Antibody Fv variants against a plant helical-domain protein

The target is a bifunctional inhibitor/plant lipid transfer protein/seed storage helical domain-containing protein from Mesangiospermae.

Target sequence: MAIMNINSMMVLAFFAMTGILISSDHVARGQGCQGDLQGLITQCARFVQRAGPQKDPSQECCSVIKSVDIPCVCKYITGEIEAVVDMGKVVHVAASCGKPLDHGMKCGSYTVP

Starting antibody Fv, with heavy and light chains each numbered sequentially: VH: QVQLQESGPGLVKPSETLSLTCTVSGFSVSGGSWHWVRQAPGKGLEWLGVILKGGLIIYNTPFTSRLTISVDTSKNQFSLKLSSVTAADTAVYYCARSRRQYLDHWGQGTLVTVSS VL: EIVLTQSPDFQSVTPKEKVTITCRASQSVLKYLHWYQQKPDQSPKLLIKHASTLVSGIPSRFSGSGSGTDFTLTINSLEAEDAATYYCQQGDSILWTFGQGTKLEIK

Predicted starting complex, target first:
């Protein structure tokens, strides 16, 4: 049952397991990608919206991007996100932050050129 | 035919956690994107966050440290927890469903008062 | 954050008159601007989606226009039941925002 914390292992040696859980996943809700997804949204969303010109990302945005497993996040990009996010700007932002996306990588329905 | 209904305590003490549940009827909670919106008495609408179809959760910036949104597919519900509440969190809380970029169905709203 | 500023904040109106409410976005939201009506003690109700598309069941006296940053909700020949607060909302960003609202009252 979910009340048993999805599995009873979370009760085992709680102090040590708590440390492991904190180090491995204190980030995304729903699907568990590594990194600060709320920070990614908060700091980077304005640089990848469809409206307006392409902009270089802020240092705050890049700091978050370096901590986030972008390929993992890309698996959860759906039509709702694709409708409001310019995937070409995503490629630009990632490259500008020193984490260029691989040629041919899929992000939602988008293929990185 | 899609109906949303908020439920939870109407009175919460300062510093405690506000906890609400939205029960969805006529539509599978796993098939939609579900939002929380609140409205302080006499004030405008404030978007709190969403759980998108597929499980991605997005919180509005002021709430990222206090707000938790979750879903329970077995009960066809989604929930809100807002920790460390103050009188400023007194509001009518609405759950709502989105289509792409707008809210097409709203619950009736539930007033939560934060008071000693 | 995309700020939506409505005008006016409040308007007292006579039945049968034409009413215009504006919403200005701090940056372009393309056509992803939506209008809601909230009557006293009720939930908001979607009126107009995507700037100008009237939602099924909404009276034809309501219309919307605009794109980019400047949007207008129009009520042609106001009726008494149209007394309510009206909100614009943008969905073009990942973080959604509402305008502050425009309250219409009947004279």
């Amino acid at each position: 049952m979910a009340i048993m914390n999805i599995n009873s292992m979370m009760v085992l040696a709680f102090f040590a397991m708590t440390g492991i859980l904190i180090s491995s996943d204190h980030v995304a809700r729903g699907q568990g990608c590594q990194g600060d997804l709320q920070g990614l949204i908060t700091q980077c969303a304005r640089f990848v919206q469809r409206a307006g010109p392409q902009k270089d990302p802020s240092q705050e945005c890049c700091s978050v991007i370096k901590s986030v497993d972008i390929p993992c996040v890309c698996k959860y990009i759906t039509g709702e996100i694709e409708a409001v996010v310019d995937m070409g700007k995503v490629v630009h932002v990632a490259a500008s932050c020193g984490k260029p996306l691989d040629h041919g990588m899929k992000c939602g329905s988008y293929t990185v050129p | 035919q899609v109906q949303l209904q908020e439920s939870g305590p109407g009175l919460v003490k300062p510093s405690e956690t506000l906890s609400l549940t939205c029960t969805v009827s006529g539509f599978s909670v796993s098939g939609g994107s579900w939002h929380w919106v609140r409205q302080a008495p006499g004030k405008g609408l404030e978007w709190l966050g969403v759980i998108l179809k597929g499980g991605l959760i997005i919180y509005n910036t002021p709430f990222t440290s206090r707000l938790t949104i979750s879903v329970d597919t077995s009960k066809n519900q989604f929930s809100l927890k807002l920790s460390s509440v103050t009188a400023a969190d007194t509001a009518v809380y609405y759950c709502a469903r989105s289509r792409r970029q707008y809210l097409d169905h709203w619950g009736q709203g539930t007033l939560v008062t934060v008071s000693s | 954050e995309i700020v939506l500023t409505q005008s006016p904040d409040f308007q007292s109106v006579t039945p049968k008159e034409k009413v215009t409410i504006t919403c200005r976005a701090s940056q372009s939201v393309l056509k992803y601007l939506h209008w809601y009506q909230q009557k006293p003690d009720q939930s908001p109700k979607l009126l107009i989606k995507h700037a100008s598309t009237l939602v099924s069941g909404i009276p034809s006296r309501f219309s919307g226009s605009g794109s980019g940053t400047d949007f207008t909700l129009t009520i042609n020949s106001l009726e008494a039941e149209d007394a309510a607060t009206y909100y614009c909302q943008q969905g073009d960003s990942i973080l959604w925002t509402f305008g502050q609202g425009t309250k219409l009252e009947i004279k």

All structures and outcomes here are computed predictions that have not been checked by measurement.

1. Q to Y at heavy position 101, with G to Y at light position 91, scores below the starting design. Originally heavy Q101, in CDR-H3, rests against target V84, and light G91, in CDR-L3, grazes the same residue. The mutated antibody cannot be placed reliably, so its contacts are unknown. Two added rings may crowd the space around target V84.

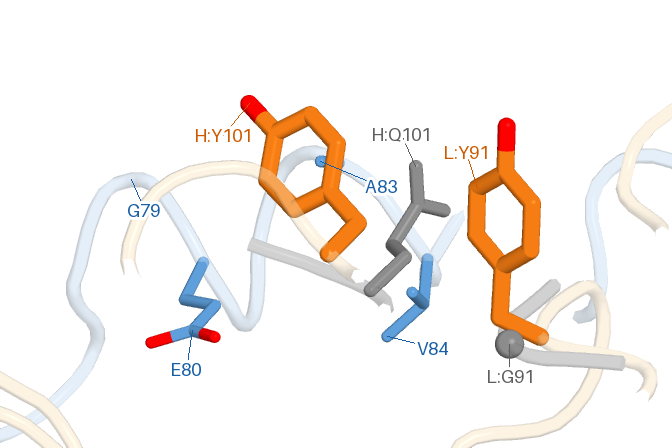
Q to Y at heavy 101 and G to Y at light 91, old side chains in gray and new in orange, with target G79, E80, A83 and V84 in blue. The close-ups each come from a single predicted structure, whose polar contacts are dashed; some don't hold up in repeat predictions, and the text doesn't count them.

2. Q to P at heavy position 101, with Q to V at light position 27, gives a poorer predicted binder than the start. Heavy Q101 lies against target V84, and light Q27, in CDR-L1, hydrogen-bonds to target Q49. The new pose is uncertain, but a valine side chain cannot make that bond and proline restricts the backbone, so either mutation could be responsible.

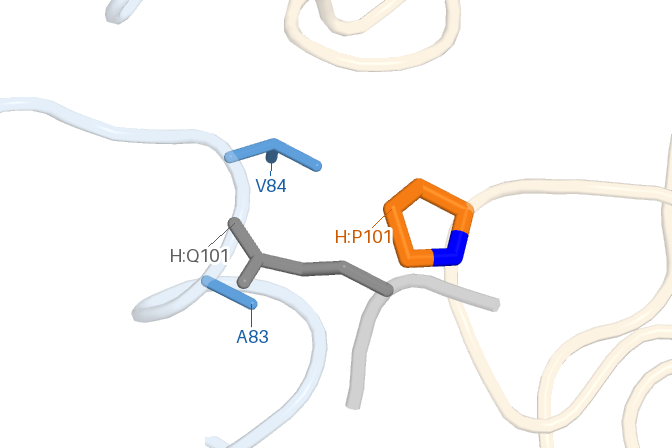
Q to P at heavy 101, with target A83 and V84.

3. G to Y at heavy position 54 scores below the start. This CDR-H2 glycine makes a backbone hydrogen bond with target Q31, while the tyrosine version has no dependable pose. The large ring may not fit, or the loop may take a different shape to carry it.

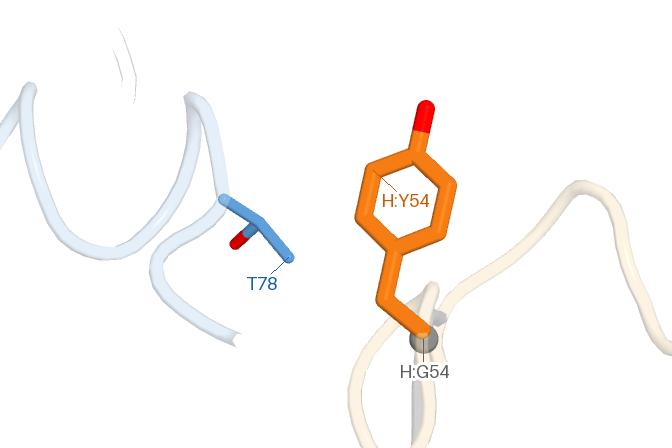
G to Y at heavy 54, with target T78.

4. L to R at heavy position 52, S to A at heavy position 98 and S to E at light position 28 together score far below the start. Heavy L52, in CDR-H2, sits against target I81, whereas heavy S98 and light S28 only skim target E80 and A51, respectively. The new contacts cannot be read with confidence. Putting a charge into the hydrophobic contact with target I81 is a plausible cause, though it is not tested alone.

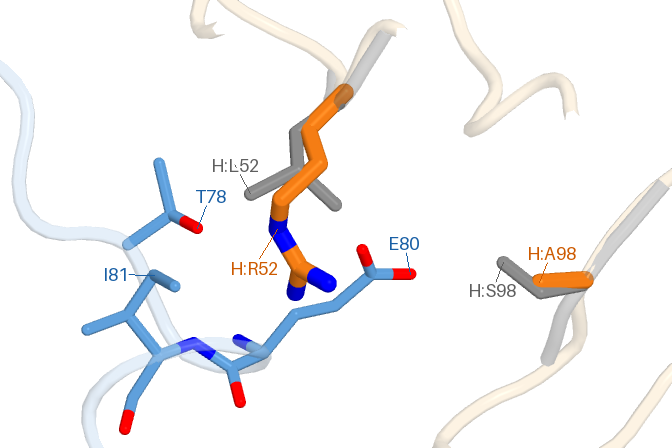
L to R at heavy 52 and S to A at heavy 98, laid onto the earlier pose, with target T78, E80 and I81.

5. S to D at heavy position 98, D to K at light position 92 and I to F at light position 94 make a much poorer predicted binder than the start. Light I94, in CDR-L3, meets target A45 and V85. Light D92 brushes target A51 and V84, and heavy S98 brushes target E80. No trustworthy pose emerges afterward. The aspartate might repel target E80, or the phenylalanine might be too bulky for its site.

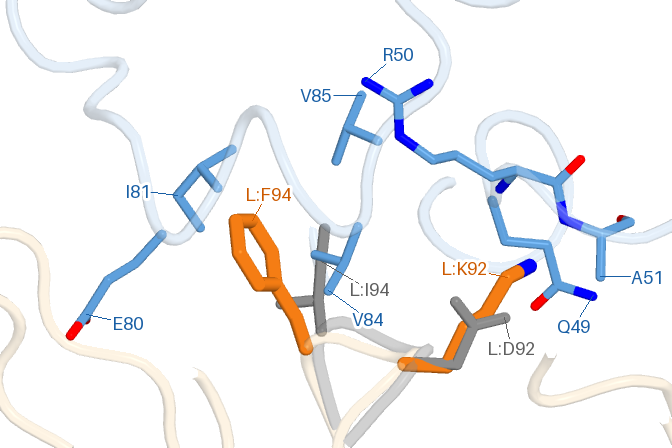
I to F at light 94 and D to K at light 92, laid onto the earlier pose, with target Q49, R50, A51, E80, I81, V84 and V85.

6. With S to T at heavy position 33 and G to N at heavy position 55, the design scores below the start. Heavy S33, in CDR-H1, hydrogen-bonds to target E80, and heavy G55 is at the edge of contact with target R29 and Q31. Threonine keeps a hydroxyl, but its methyl group could disturb the bond's geometry. The new placement is too doubtful to show which mutation matters.

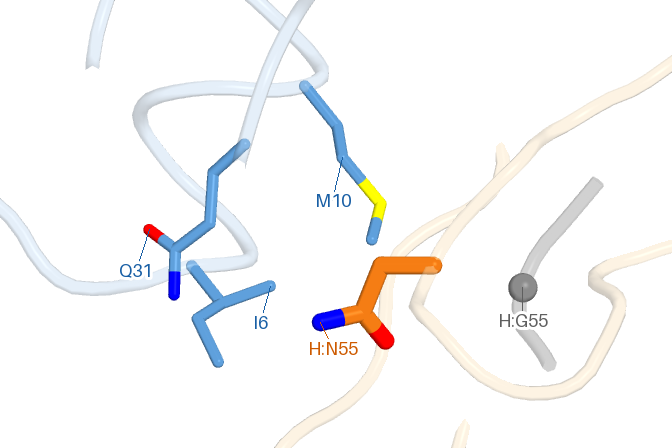
G to N at heavy 55, with target I6, M10 and Q31.

7. I to L at light position 94 scores above the start and becomes the best design so far. Isoleucine contacts target A45 and V85. In a shifted pose, leucine keeps both and also reaches target I41, I81 and V84. The side chains are the same size, but leucine branches farther from the backbone, which appears to suit the shape of this hydrophobic patch.

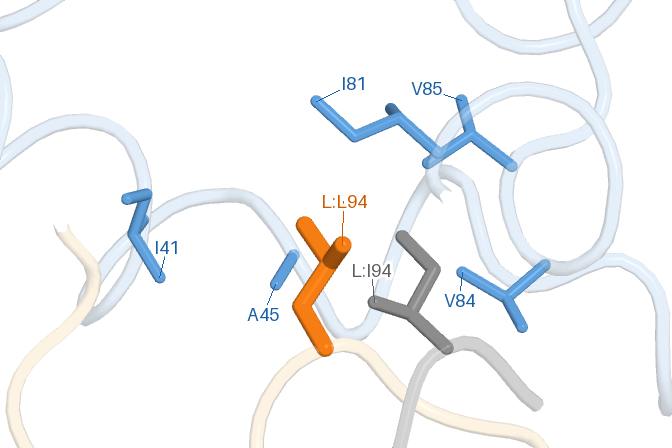
I to L at light 94, with target I41, A45, I81, V84 and V85.

8. S to K at heavy position 33, R to P at heavy position 100 and D to L at light position 92 score about level with design 7 and are not kept. Heavy K33 lies along target E80 and replaces the hydrogen bond with a salt bridge. Light L92 settles against target Q49 and A51, where aspartate makes only faint contacts, and heavy position 100 has no lasting contact either way. Heavy Q101 loses target V84, so gains and losses may cancel.

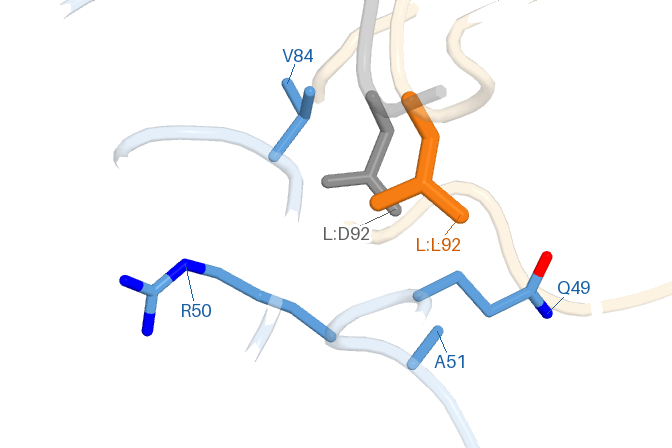
D to L at light 92, with target Q49, R50, A51 and V84.

9. G to T at heavy position 55 is about as good a predicted binder as design 7, which remains the best design so far. Glycine grazes target G30, and threonine adds only glancing contact with target R29 and Y76, while heavy L56 comes away from target I81. The added side chain seems to find little to hold.

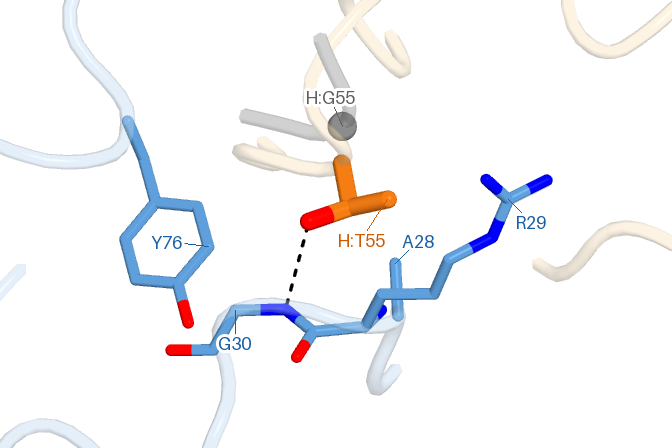
G to T at heavy 55, with target A28, R29, G30 and Y76.

10. Y to W at heavy position 59, Y to E at light position 32 and L to V at light position 94 score below design 7. Heavy W59 keeps the tyrosine's packing and backbone hydrogen bond with target Q38, and light E32 loses a faint contact with target R50. Light V94 only skims the patch that leucine fills, which suggests valine is too short, although its effect is not isolated. Elsewhere, heavy T61 loses target T42 and heavy Q101 gains a hydrogen bond to the backbone of target E80.

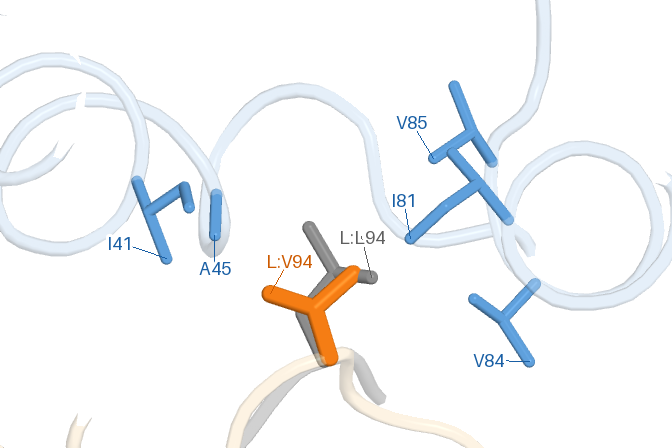
L to V at light 94, with target I41, A45, I81, V84 and V85.

11. G to N at heavy position 54, with I to P at heavy position 57, gives a better predicted binder than design 7, and both mutations are carried forward. Where glycine just reaches target Y76, heavy N54 hydrogen-bonds to that residue's backbone and rests on target T78. Heavy position 57 trades packing against target A28 for a backbone hydrogen bond with target Q38. The pose moves, and heavy L56 loses target I81. A compact amide may fit where the tyrosine of design 3 does not, and proline may steady CDR-H2, but their contributions cannot be separated.

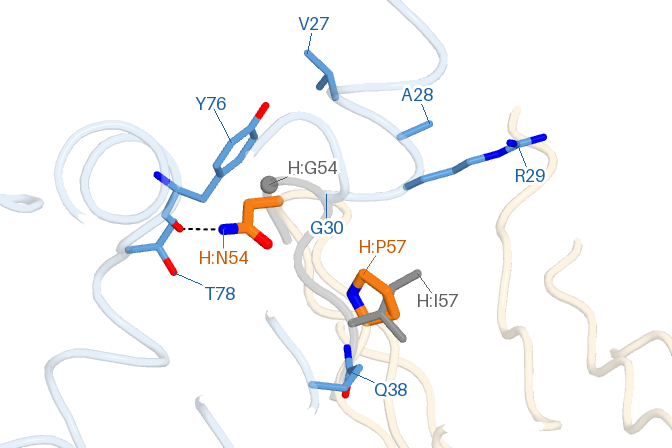
I to P at heavy 57 and G to N at heavy 54, with target V27 to G30, Q38, Y76 and T78.

12. S to Y at heavy position 33 and I to Y at heavy position 58 score far below design 11. The mutations replace the serine bonded to target E80 and the CDR-H2 isoleucine lying against target I41, and no reliable pose results. Either site may lack room for an aromatic ring.

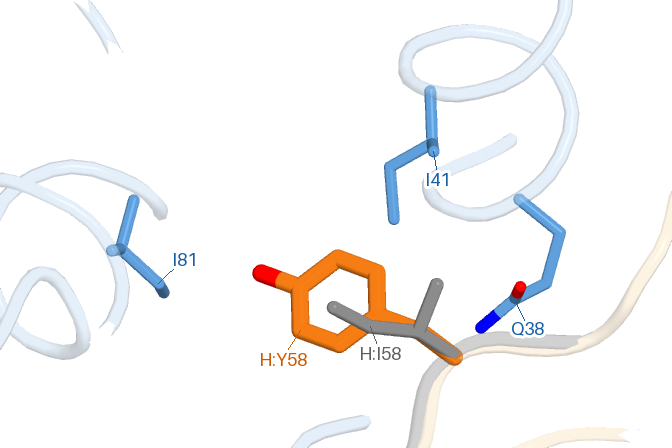
I to Y at heavy 58, laid onto the earlier pose, with target Q38, I41 and I81.

13. L to N at light position 95 makes a much poorer predicted binder than design 11. This CDR-L3 leucine covers target I41, whereas asparagine holds no stable contact. The antibody shifts, and light L94 loses target I81. Since the residues are broadly similar in size, the loss of hydrophobic character is the likely cause.

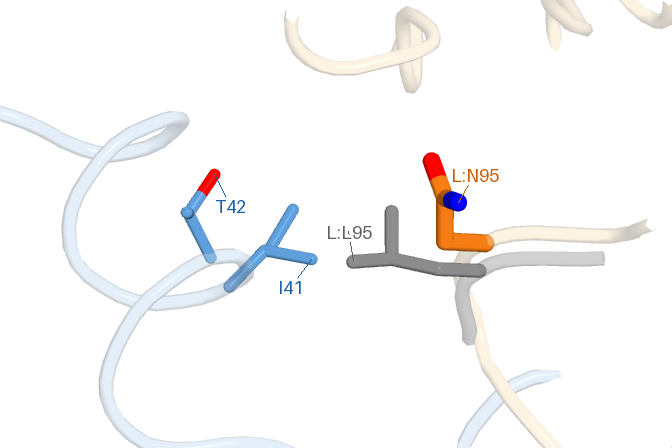
L to N at light 95, with target I41 and T42.

14. D to S at light position 92 scores above design 11 and becomes the best design so far. Aspartate lightly touches target Q49, A51 and V84, and serine just as lightly touches target Q49 and V84. The pose changes, and light L94 loses target I81. These contacts do not explain the gain, though a small neutral residue may be easier than a charged one to shield from water at the rim of the interface.

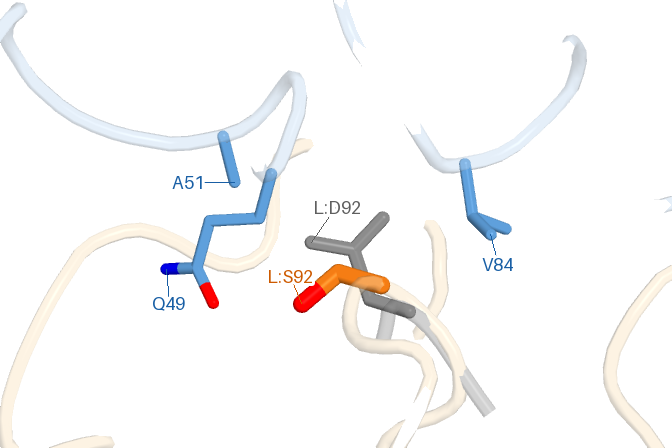
D to S at light 92, with target Q49, A51 and V84.

15. S to G at heavy position 33, G to K at heavy position 55 and Y to M at heavy position 59 score below design 14. Heavy G33 gives up the hydrogen bond to target E80, while heavy M59 preserves the packing and backbone bond with target Q38. Heavy position 55 goes from skimming target A28 and R29 to a backbone hydrogen bond with target Q31, and heavy N54 gains one too. The missing serine hydroxyl may outweigh these additions, but the other mutations could also carry a cost.

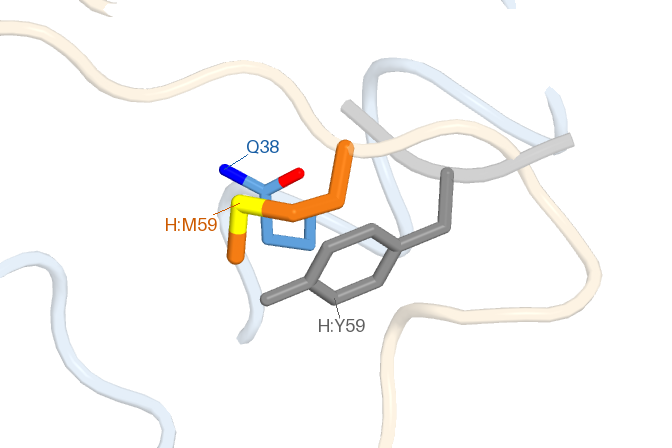
Y to M at heavy 59, with target Q38.

16. R to E at heavy position 100, S to N at light position 28 and Y to L at light position 32 give a better predicted binder than design 14, and all are kept. In CDR-L1, light N28 sits against target A51, which serine only brushes, and light position 32 exchanges a slight contact with target A83 for one with target V84. Neither residue at heavy position 100 stays in touch with the target, and heavy L52 loses contact with target E80. The firmer contact at target A51 may help, but no single mutation can be credited.

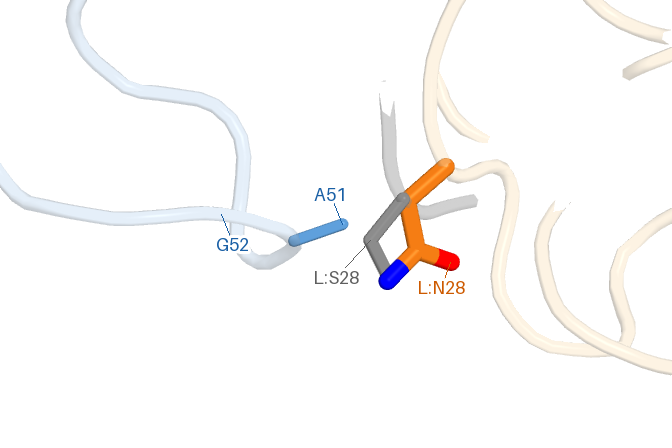
S to N at light 28, with target A51 and G52.

Design 16 is the best overall, scoring far above the start with a confidently predicted interface. It carries heavy N54, P57 and E100 and light N28, L32, S92 and L94.

Final design: VH: QVQLQESGPGLVKPSETLSLTCTVSGFSVSGGSWHWVRQAPGKGLEWLGVILKNGLPIYNTPFTSRLTISVDTSKNQFSLKLSSVTAADTAVYYCARSREQYLDHWGQGTLVTVSS VL: EIVLTQSPDFQSVTPKEKVTITCRASQNVLKLLHWYQQKPDQSPKLLIKHASTLVSGIPSRFSGSGSGTDFTLTINSLEAEDAATYYCQQGSSLLWTFGQGTKLEIK

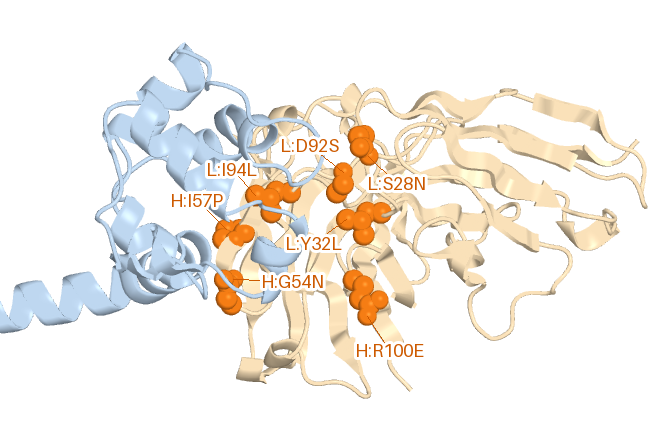
The whole final complex, with the target in pale blue, the antibody in pale orange and side chains that differ from the start as orange spheres.

The predictions favor aliphatic side chains over the hydrophobic surface formed by target I41, I81, V84 and V85. Light L94 and L95 cover it along with heavy L52 and I58, and heavy Q101 also rests on target V84. The clearest evidence comes from single mutations: leucine is preferred to isoleucine at light 94 and strongly preferred to asparagine at light 95.

Around that patch, they favor hydrogen bonds from heavy S33 to target E80, heavy N54 to the backbone of target Y76, and light Q27 to target Q49. Heavy P57 and Y59 bond to target Q38 through their backbones, and framework residues heavy T61 and T64 lie against target T42 and Q38. At the rim, light N28 and L30 meet target A51, and serine is preferred to aspartate at light 92.

The predictions argue against a polar residue at light 95 and a large ring at heavy 54. With less certainty, because the mutations come in combination, they also disfavor a charge at heavy 52, valine or phenylalanine at light 94, losing the bond to target E80 or Q49, and tyrosine at heavy 33, 58 or 101 or at light 91.